The target is a bacterial SnoaL-like domain-containing protein.

Target sequence: MPDRERVLDFIACVKAGKFVEAIERFYTGDATMQENAHPPRGGRDALAKSERKVLETSRIVTREADWFLVDGDRSVVNWVFEITGPDGKTRVMNEMACQDWQGDLIHRERFYYDPASVTEAGEKP

Starting minibinder: MAQLFVLLMNLESWLEDPGELKSKEYTEKLIDIYERAAEMYRYDPEAHKKIVDFISKLYEIKRQF

The two are predicted to dock like this:
Amino acid sequence: MPDRERVLDFIACVKAGKFVEAIERFYTGDATMQENAHPPRGGRDALAKSERKVLETSRIVTREADWFLVDGDRSVVNWVFEITGPDGKTRVMNEMACQDWQGDLIHRERFYYDPASVTEAGEKP
Amino acid sequence: MAQLFVLLMNLESWLEDPGELKSKEYTEKLIDIYERAAEMYRYDPEAHKKIVDFISKLYEIKRQF
Repeated sequence: MPDRERVLDFIACVKAGKFVEAIERFYTGDATMQENAHPPRGGRDALAKSERKVLETSRIVTREADWFLVDGDRSVVNWVFEITGPDGKTRVMNEMACQDWQGDLIHRERFYYDPASVTEAGEKP
Repeated sequence: MAQLFVLLMNLESWLEDPGELKSKEYTEKLIDIYERAAEMYRYDPEAHKKIVDFISKLYEIKRQF
């Protein structure tokens, strides 16, 4: 079960834009990520490799962790990201990231978001 | 970190309006990235099909150079 400070350290890492470092430091070796209803993907090393590839075509800035909750072995973070893709356009994505912790490491994480709500920067969410 | 959505959105938008990045070199870079993504999502039939369809479009663009 993570203490609150451990969860805050994870959040700070993602807020700093250190997305690959967050995967390497805060996830178990067999961790899985699941996106909406898609099948889970897993293995920390594979997840980190996948994140590196996304960052080759995208600049992702963590605008904020709007709020978060910690309860026992679970945490939820409401992320707001600014994503600039190869077309040079920046879009705002609001997602809920839910973590199941195994001690001080995330073992399972699931992301929920509404694809239809992703908007260009400067539009009201 | 909604990686799949970012991958699909970015390429779809680039294919519709590549702007100043429409070049043989950048198209080849995208092919490499998305072929690796297809391998990462090989057990997700819906995602894999979308990625492969996008790769096919990238090869068509490459042929125009």

All structures and outcomes here come from computation, and none was measured.

## Trial 1: position 2

Changing the binder's alanine 2 to tyrosine decreased predicted affinity. Ala2, just before the first helix, had sat against target Glu35, Met93 and Tyr113, its backbone hydrogen bonding to Glu95. The variant could not be placed reliably, so crowding by the large ring is only a plausible explanation.

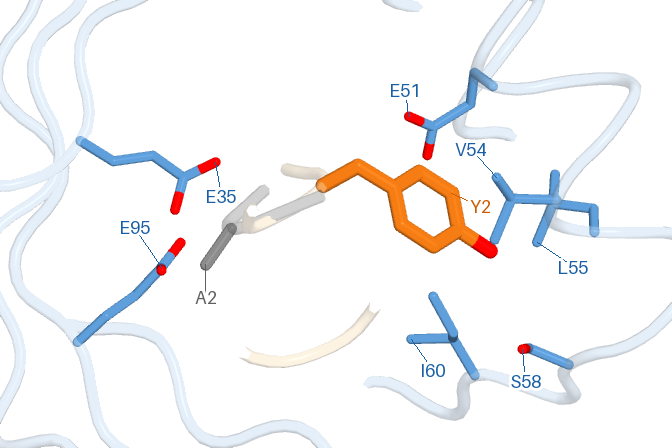
Alanine 2 to tyrosine near target Glu35 and Glu95, with the old side chain gray, the new one orange and target residues blue. These views use one predicted model apiece and draw its polar contacts as dashes; the text counts only contacts that most of the models share.

## Trial 2: position 3

With glutamine 3 to arginine, computed binding went down sharply. At the start of the first helix, Gln3 had hydrogen bonded to target Arg41, Ser50 and Glu51. No dependable model of the new complex emerged, but a longer, charged side chain probably fitted that polar site poorly.

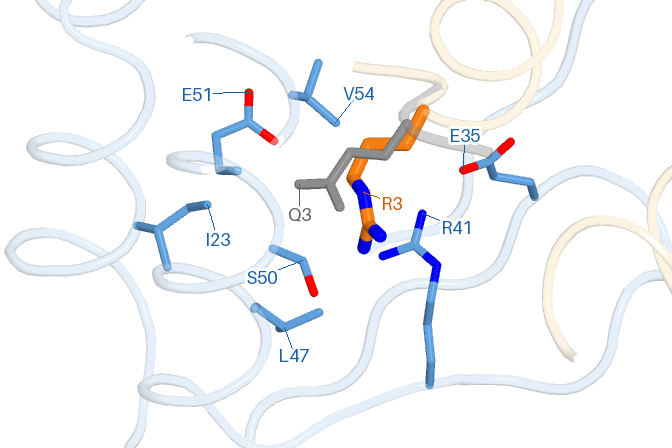
Glutamine 3 to arginine, with target Arg41, Ser50 and Glu51.

## Trial 3: position 10

Asparagine 10 to threonine, in the first helix, was a predicted gain and became the parent. Threonine kept asparagine's contact with target Pro86, while binder Tyr26 and Lys29 settled against target Thr57. The benefit may therefore have been indirect.

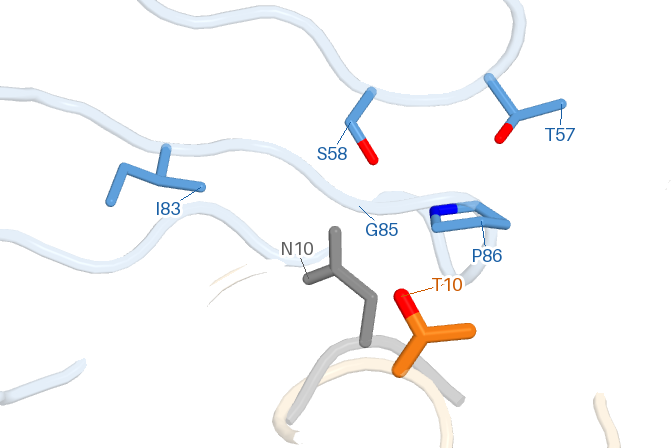
Asparagine 10 to threonine, beside target Thr57, Ser58 and Pro86.

## Trial 4: positions 20 and 36

Glutamate 20 to leucine and arginine 36 to phenylalanine together increased predicted affinity, and both were carried forward. On the second helix, Arg36 had touched only target Lys53, whereas Phe36 lay across Ala46, Lys49, Ser50 and Lys53. An aromatic ring can cover the hydrocarbon stems of lysines without repelling their charges. In the binder's loop, Leu20 merely grazed target Pro86, where glutamate had made no lasting contact. Phe36 looks the likelier contributor, but neither change was tested alone.

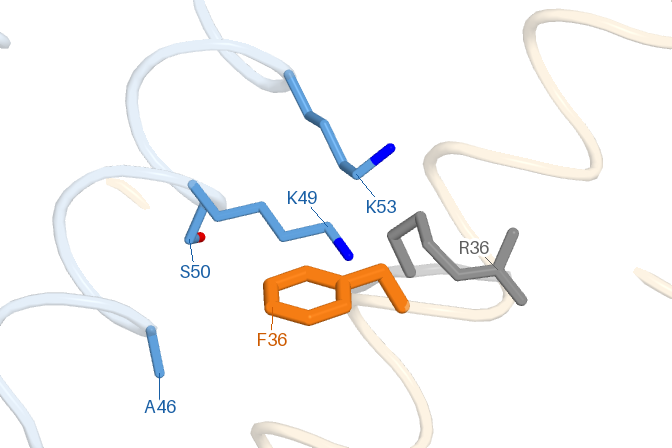
Arginine 36 to phenylalanine, with target Ala46, Lys49, Ser50 and Lys53.

## Trial 5: positions 7 and 41

Pairing leucine 7 to tryptophan with tyrosine 41 to glutamine brought a large predicted loss. Trp7 touched target Val54 just as leucine had, while Gln41 gave up tyrosine's hydrogen bond and packing with target Arg41. Binder Phe36 also left target Ala46. The missing tyrosine, the added bulk or both could be responsible.

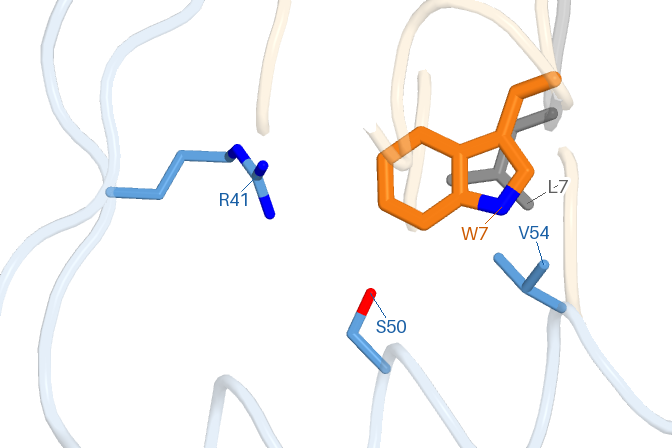
Leucine 7 to tryptophan, near target Arg41, Ser50 and Val54.

## Trial 6: position 10

Threonine 10 to leucine left computed binding about level, so the parent stayed. In that parent, Thr10 touched target Thr57 and Pro86 and hydrogen bonded to Ser58. Leucine simply rested against Ser58, suggesting that the hydrogen bond was dispensable.

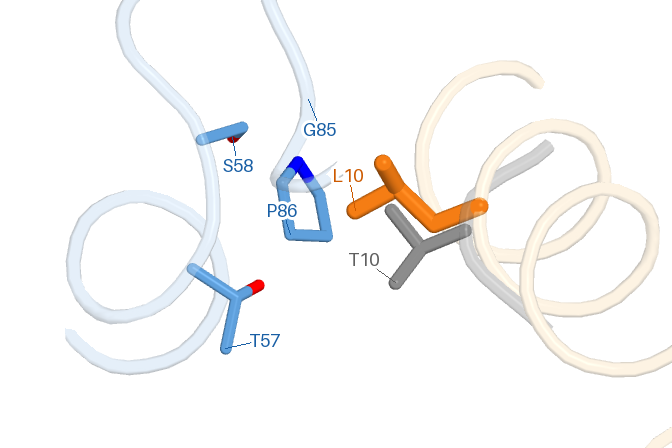
Threonine 10 to leucine, beside target Thr57, Ser58 and Pro86.

## Trial 7: positions 14 and 40

Tryptophan 14 to arginine plus methionine 40 to glutamate came out behind in the prediction. Arg14 lost tryptophan's contact with target Pro86. Met40 had lain against target Arg41, Ala46 and Leu47, whereas Glu40 formed a salt bridge to Arg41 and a hydrogen bond to Ser50. Meanwhile, binder Gln3 lost its bonds to target Leu47 and Ser50. The new polar contacts apparently did not repay these losses.

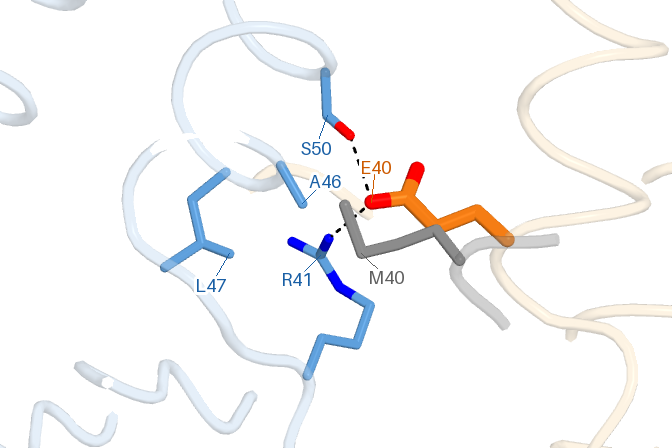
Methionine 40 to glutamate, with target Arg41, Ala46, Leu47 and Ser50.

## Trial 8: positions 1 and 3

Methionine 1 to arginine with glutamine 3 to lysine made the design far less likely to bind, by the model. Arg1 left target Ile60 and Phe81 for a salt bridge with Glu109, and Lys3 traded glutamine's hydrogen bonds for a salt bridge with target Glu95. The binder shifted, and its Phe5 backbone lost the bond to target Glu35. These charge pairs seem to have come at the expense of the original fit.

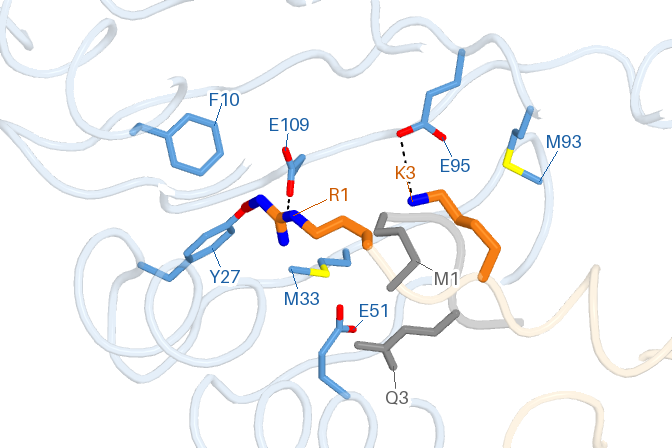
Methionine 1 to arginine and glutamine 3 to lysine, near target Tyr27, Glu95 and Glu109.

## Trial 9: position 3

Predicted affinity decreased steeply with glutamine 3 to leucine. The backbone bond to target Glu35 survived, and leucine touched Arg41 and Val54, but it could not reproduce glutamine's hydrogen bonds to Ser50, Glu51 and the Leu47 backbone. Since the side chains are similar in size, the amide was probably what mattered.

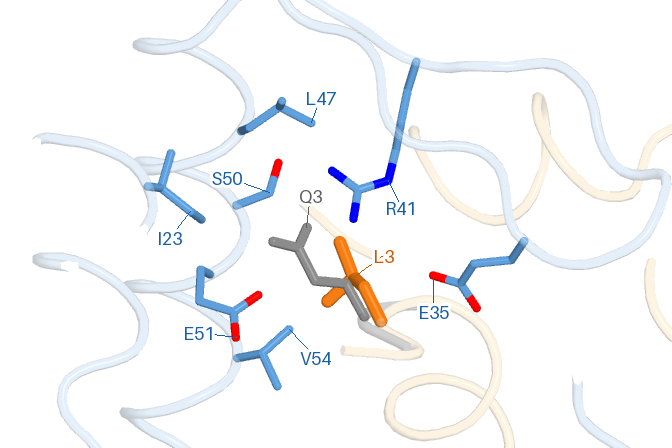
Glutamine 3 to leucine, among target Leu47, Ser50, Glu51 and Val54.

## Trial 10: position 10

Threonine 10 to asparagine came out ahead in the prediction and was kept. Asn10 retained the contacts with target Ser58 and Pro86 but not Thr57, while binder Phe5 exchanged target Ile83 for Pro115. This reversed trial 3, now in a parent carrying Leu20 and Phe36. That background may have mattered, but the contacts do not clearly explain the result.

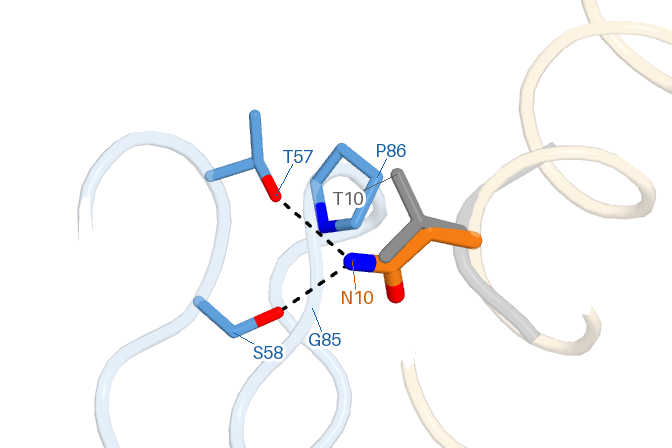
Threonine 10 to asparagine, beside target Ser58 and Pro86.

## Trial 11: position 1

Computed binding went down with methionine 1 to histidine. The binder's first residue moved from target Ile60 and Phe81 to Phe19 and Phe111. A rigid, polar ring may have suited these hydrophobic surroundings less well than flexible methionine.

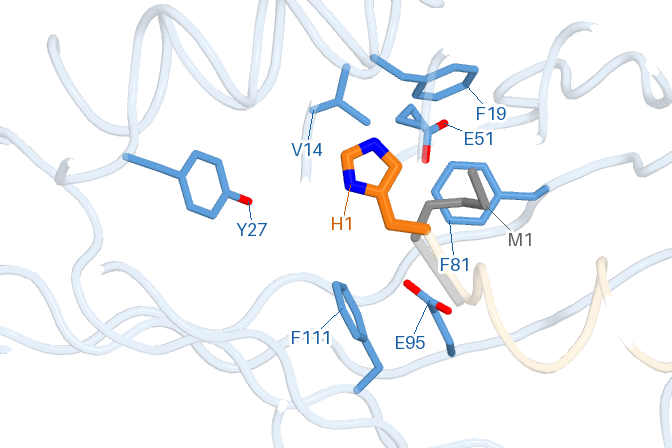
Methionine 1 to histidine, among target Phe19, Phe81 and Phe111.

## Trial 12: position 13

Serine 13 to isoleucine, late in the first helix, increased predicted affinity and joined the parent. Serine had touched and hydrogen bonded to target Asp87. Isoleucine gave up that bond but covered both Pro86 and Asp87, suggesting that nonpolar contact with this target loop was worth more.

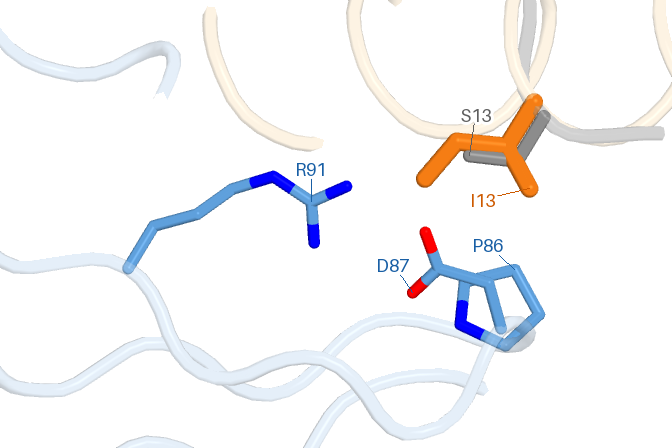
Serine 13 to isoleucine, with target Pro86, Asp87 and Arg91.

## Trial 13: position 1

Methionine 1 to serine made little difference to predicted affinity and was not kept. Serine replaced the packing against target Ile60 and Phe81 with a hydrogen bond to Glu51, apparently an even trade. Losing methionine's packing is therefore unlikely to explain the histidine result by itself.

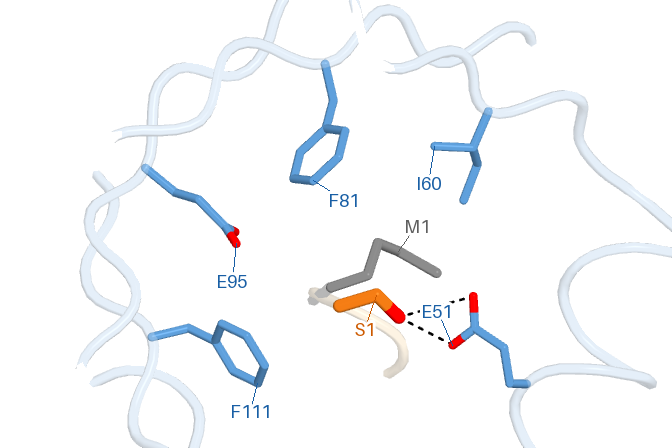
Methionine 1 to serine, near target Glu51, Ile60 and Phe81.

## Trial 14: positions 13 and 36

Isoleucine 13 to tryptophan combined with phenylalanine 36 to glutamate came out far behind in the prediction. Trp13 still touched target Pro86 and Asp87. Glu36 gained a salt bridge to target Lys49 but no longer reached Ala46 or Ser50. Losing the ring's broad coverage is a reasonable explanation, though tryptophan's bulk may have contributed.

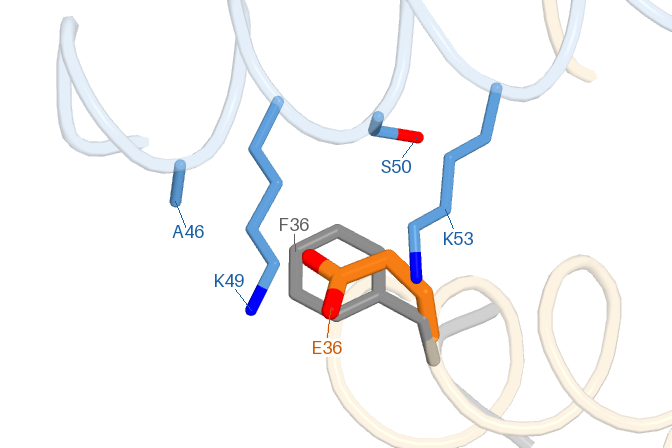
Phenylalanine 36 to glutamate, with target Ala46, Lys49, Ser50 and Lys53.

## Trial 15: position 26

After tyrosine 26 to histidine, computed binding was essentially unchanged, and the parent stood. On the second helix, Tyr26 had only brushed target Thr57 and Pro86, and histidine made no persistent contact. There was probably little to lose at this edge.

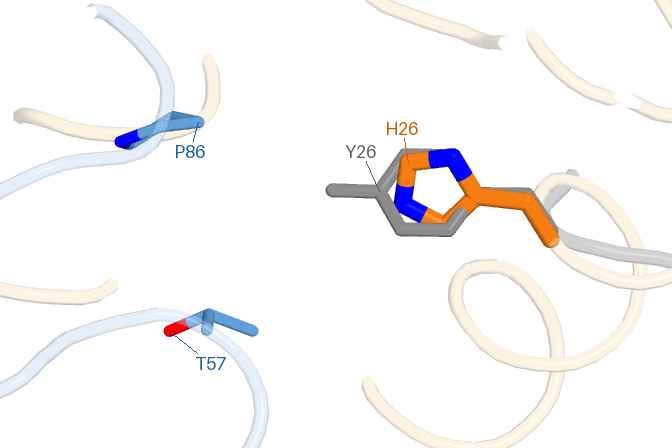
Tyrosine 26 to histidine, near target Thr57 and Pro86.

## Trial 16: positions 16 and 33

Glutamate 16 to aspartate with isoleucine 33 to arginine gave a predicted loss. Position 16 had no stable target contact in either form. Arg33 kept isoleucine's contact with target Lys53 and added hydrogen bonds to its backbone and to Thr57, so the contacts do not explain the loss. Positive charge beside that lysine, or aspartate's weaker preference for helices, might.

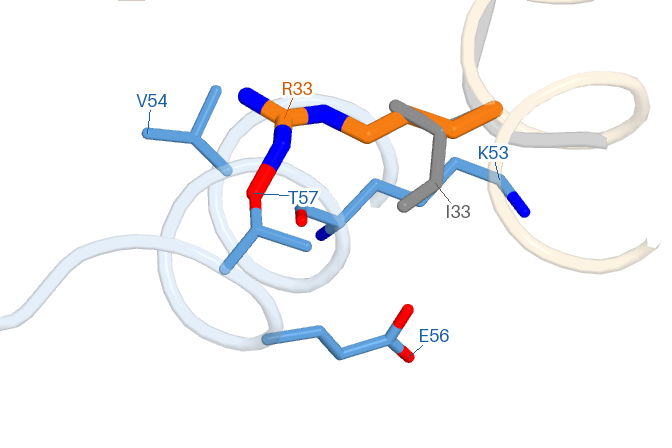
Isoleucine 33 to arginine, beside target Lys53 and Thr57.

## What the predictions favor

The best design came from trial 12 and finished far ahead of the start in the prediction. It carried serine 13 to isoleucine, glutamate 20 to leucine and arginine 36 to phenylalanine.

Final sequence: MAQLFVLLMNLEIWLEDPGLLKSKEYTEKLIDIYEFAAEMYRYDPEAHKKIVDFISKLYEIKRQF

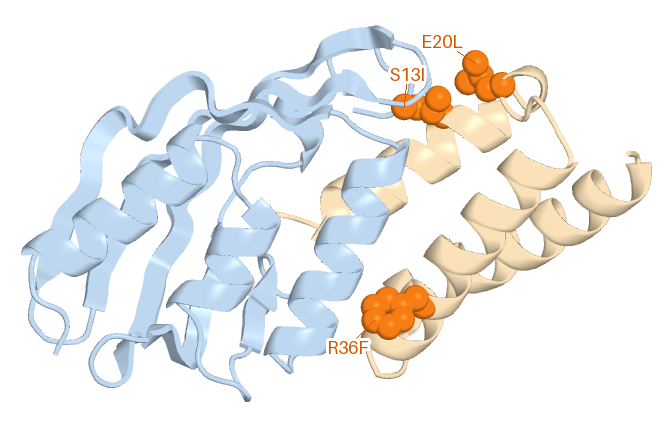
The final complex, with the target pale blue, the binder pale orange and side chains that differ from the start as orange spheres.

The predictions favor a binder whose first helix begins against target Glu35, bonding to it through the backbone of residues 3 to 5. They prefer a small residue at position 2 and, above all, glutamine at 3 for target Leu47, Ser50 and Glu51. Hydrophobic side chains line the rest of that face: binder Phe5 against target Met93 and Tyr113, Val6 and Leu7 against target Val54, and Ile13 and Trp14 over target Pro86.

On the second helix, paired changes point to an aromatic ring at 36 across target Lys49 and Lys53, nonpolar residues at 33 and 40, and tyrosine at 41 against target Arg41. Binder positions 10 and 26 have some latitude, and position 1 accepts methionine or serine.

The model argues against histidine at 1, bulk at 2 and replacing Gln3. It also discourages trading close packing or hydrogen bonds for charge, since every variant that showed a new salt bridge, always alongside another change, had lower predicted affinity.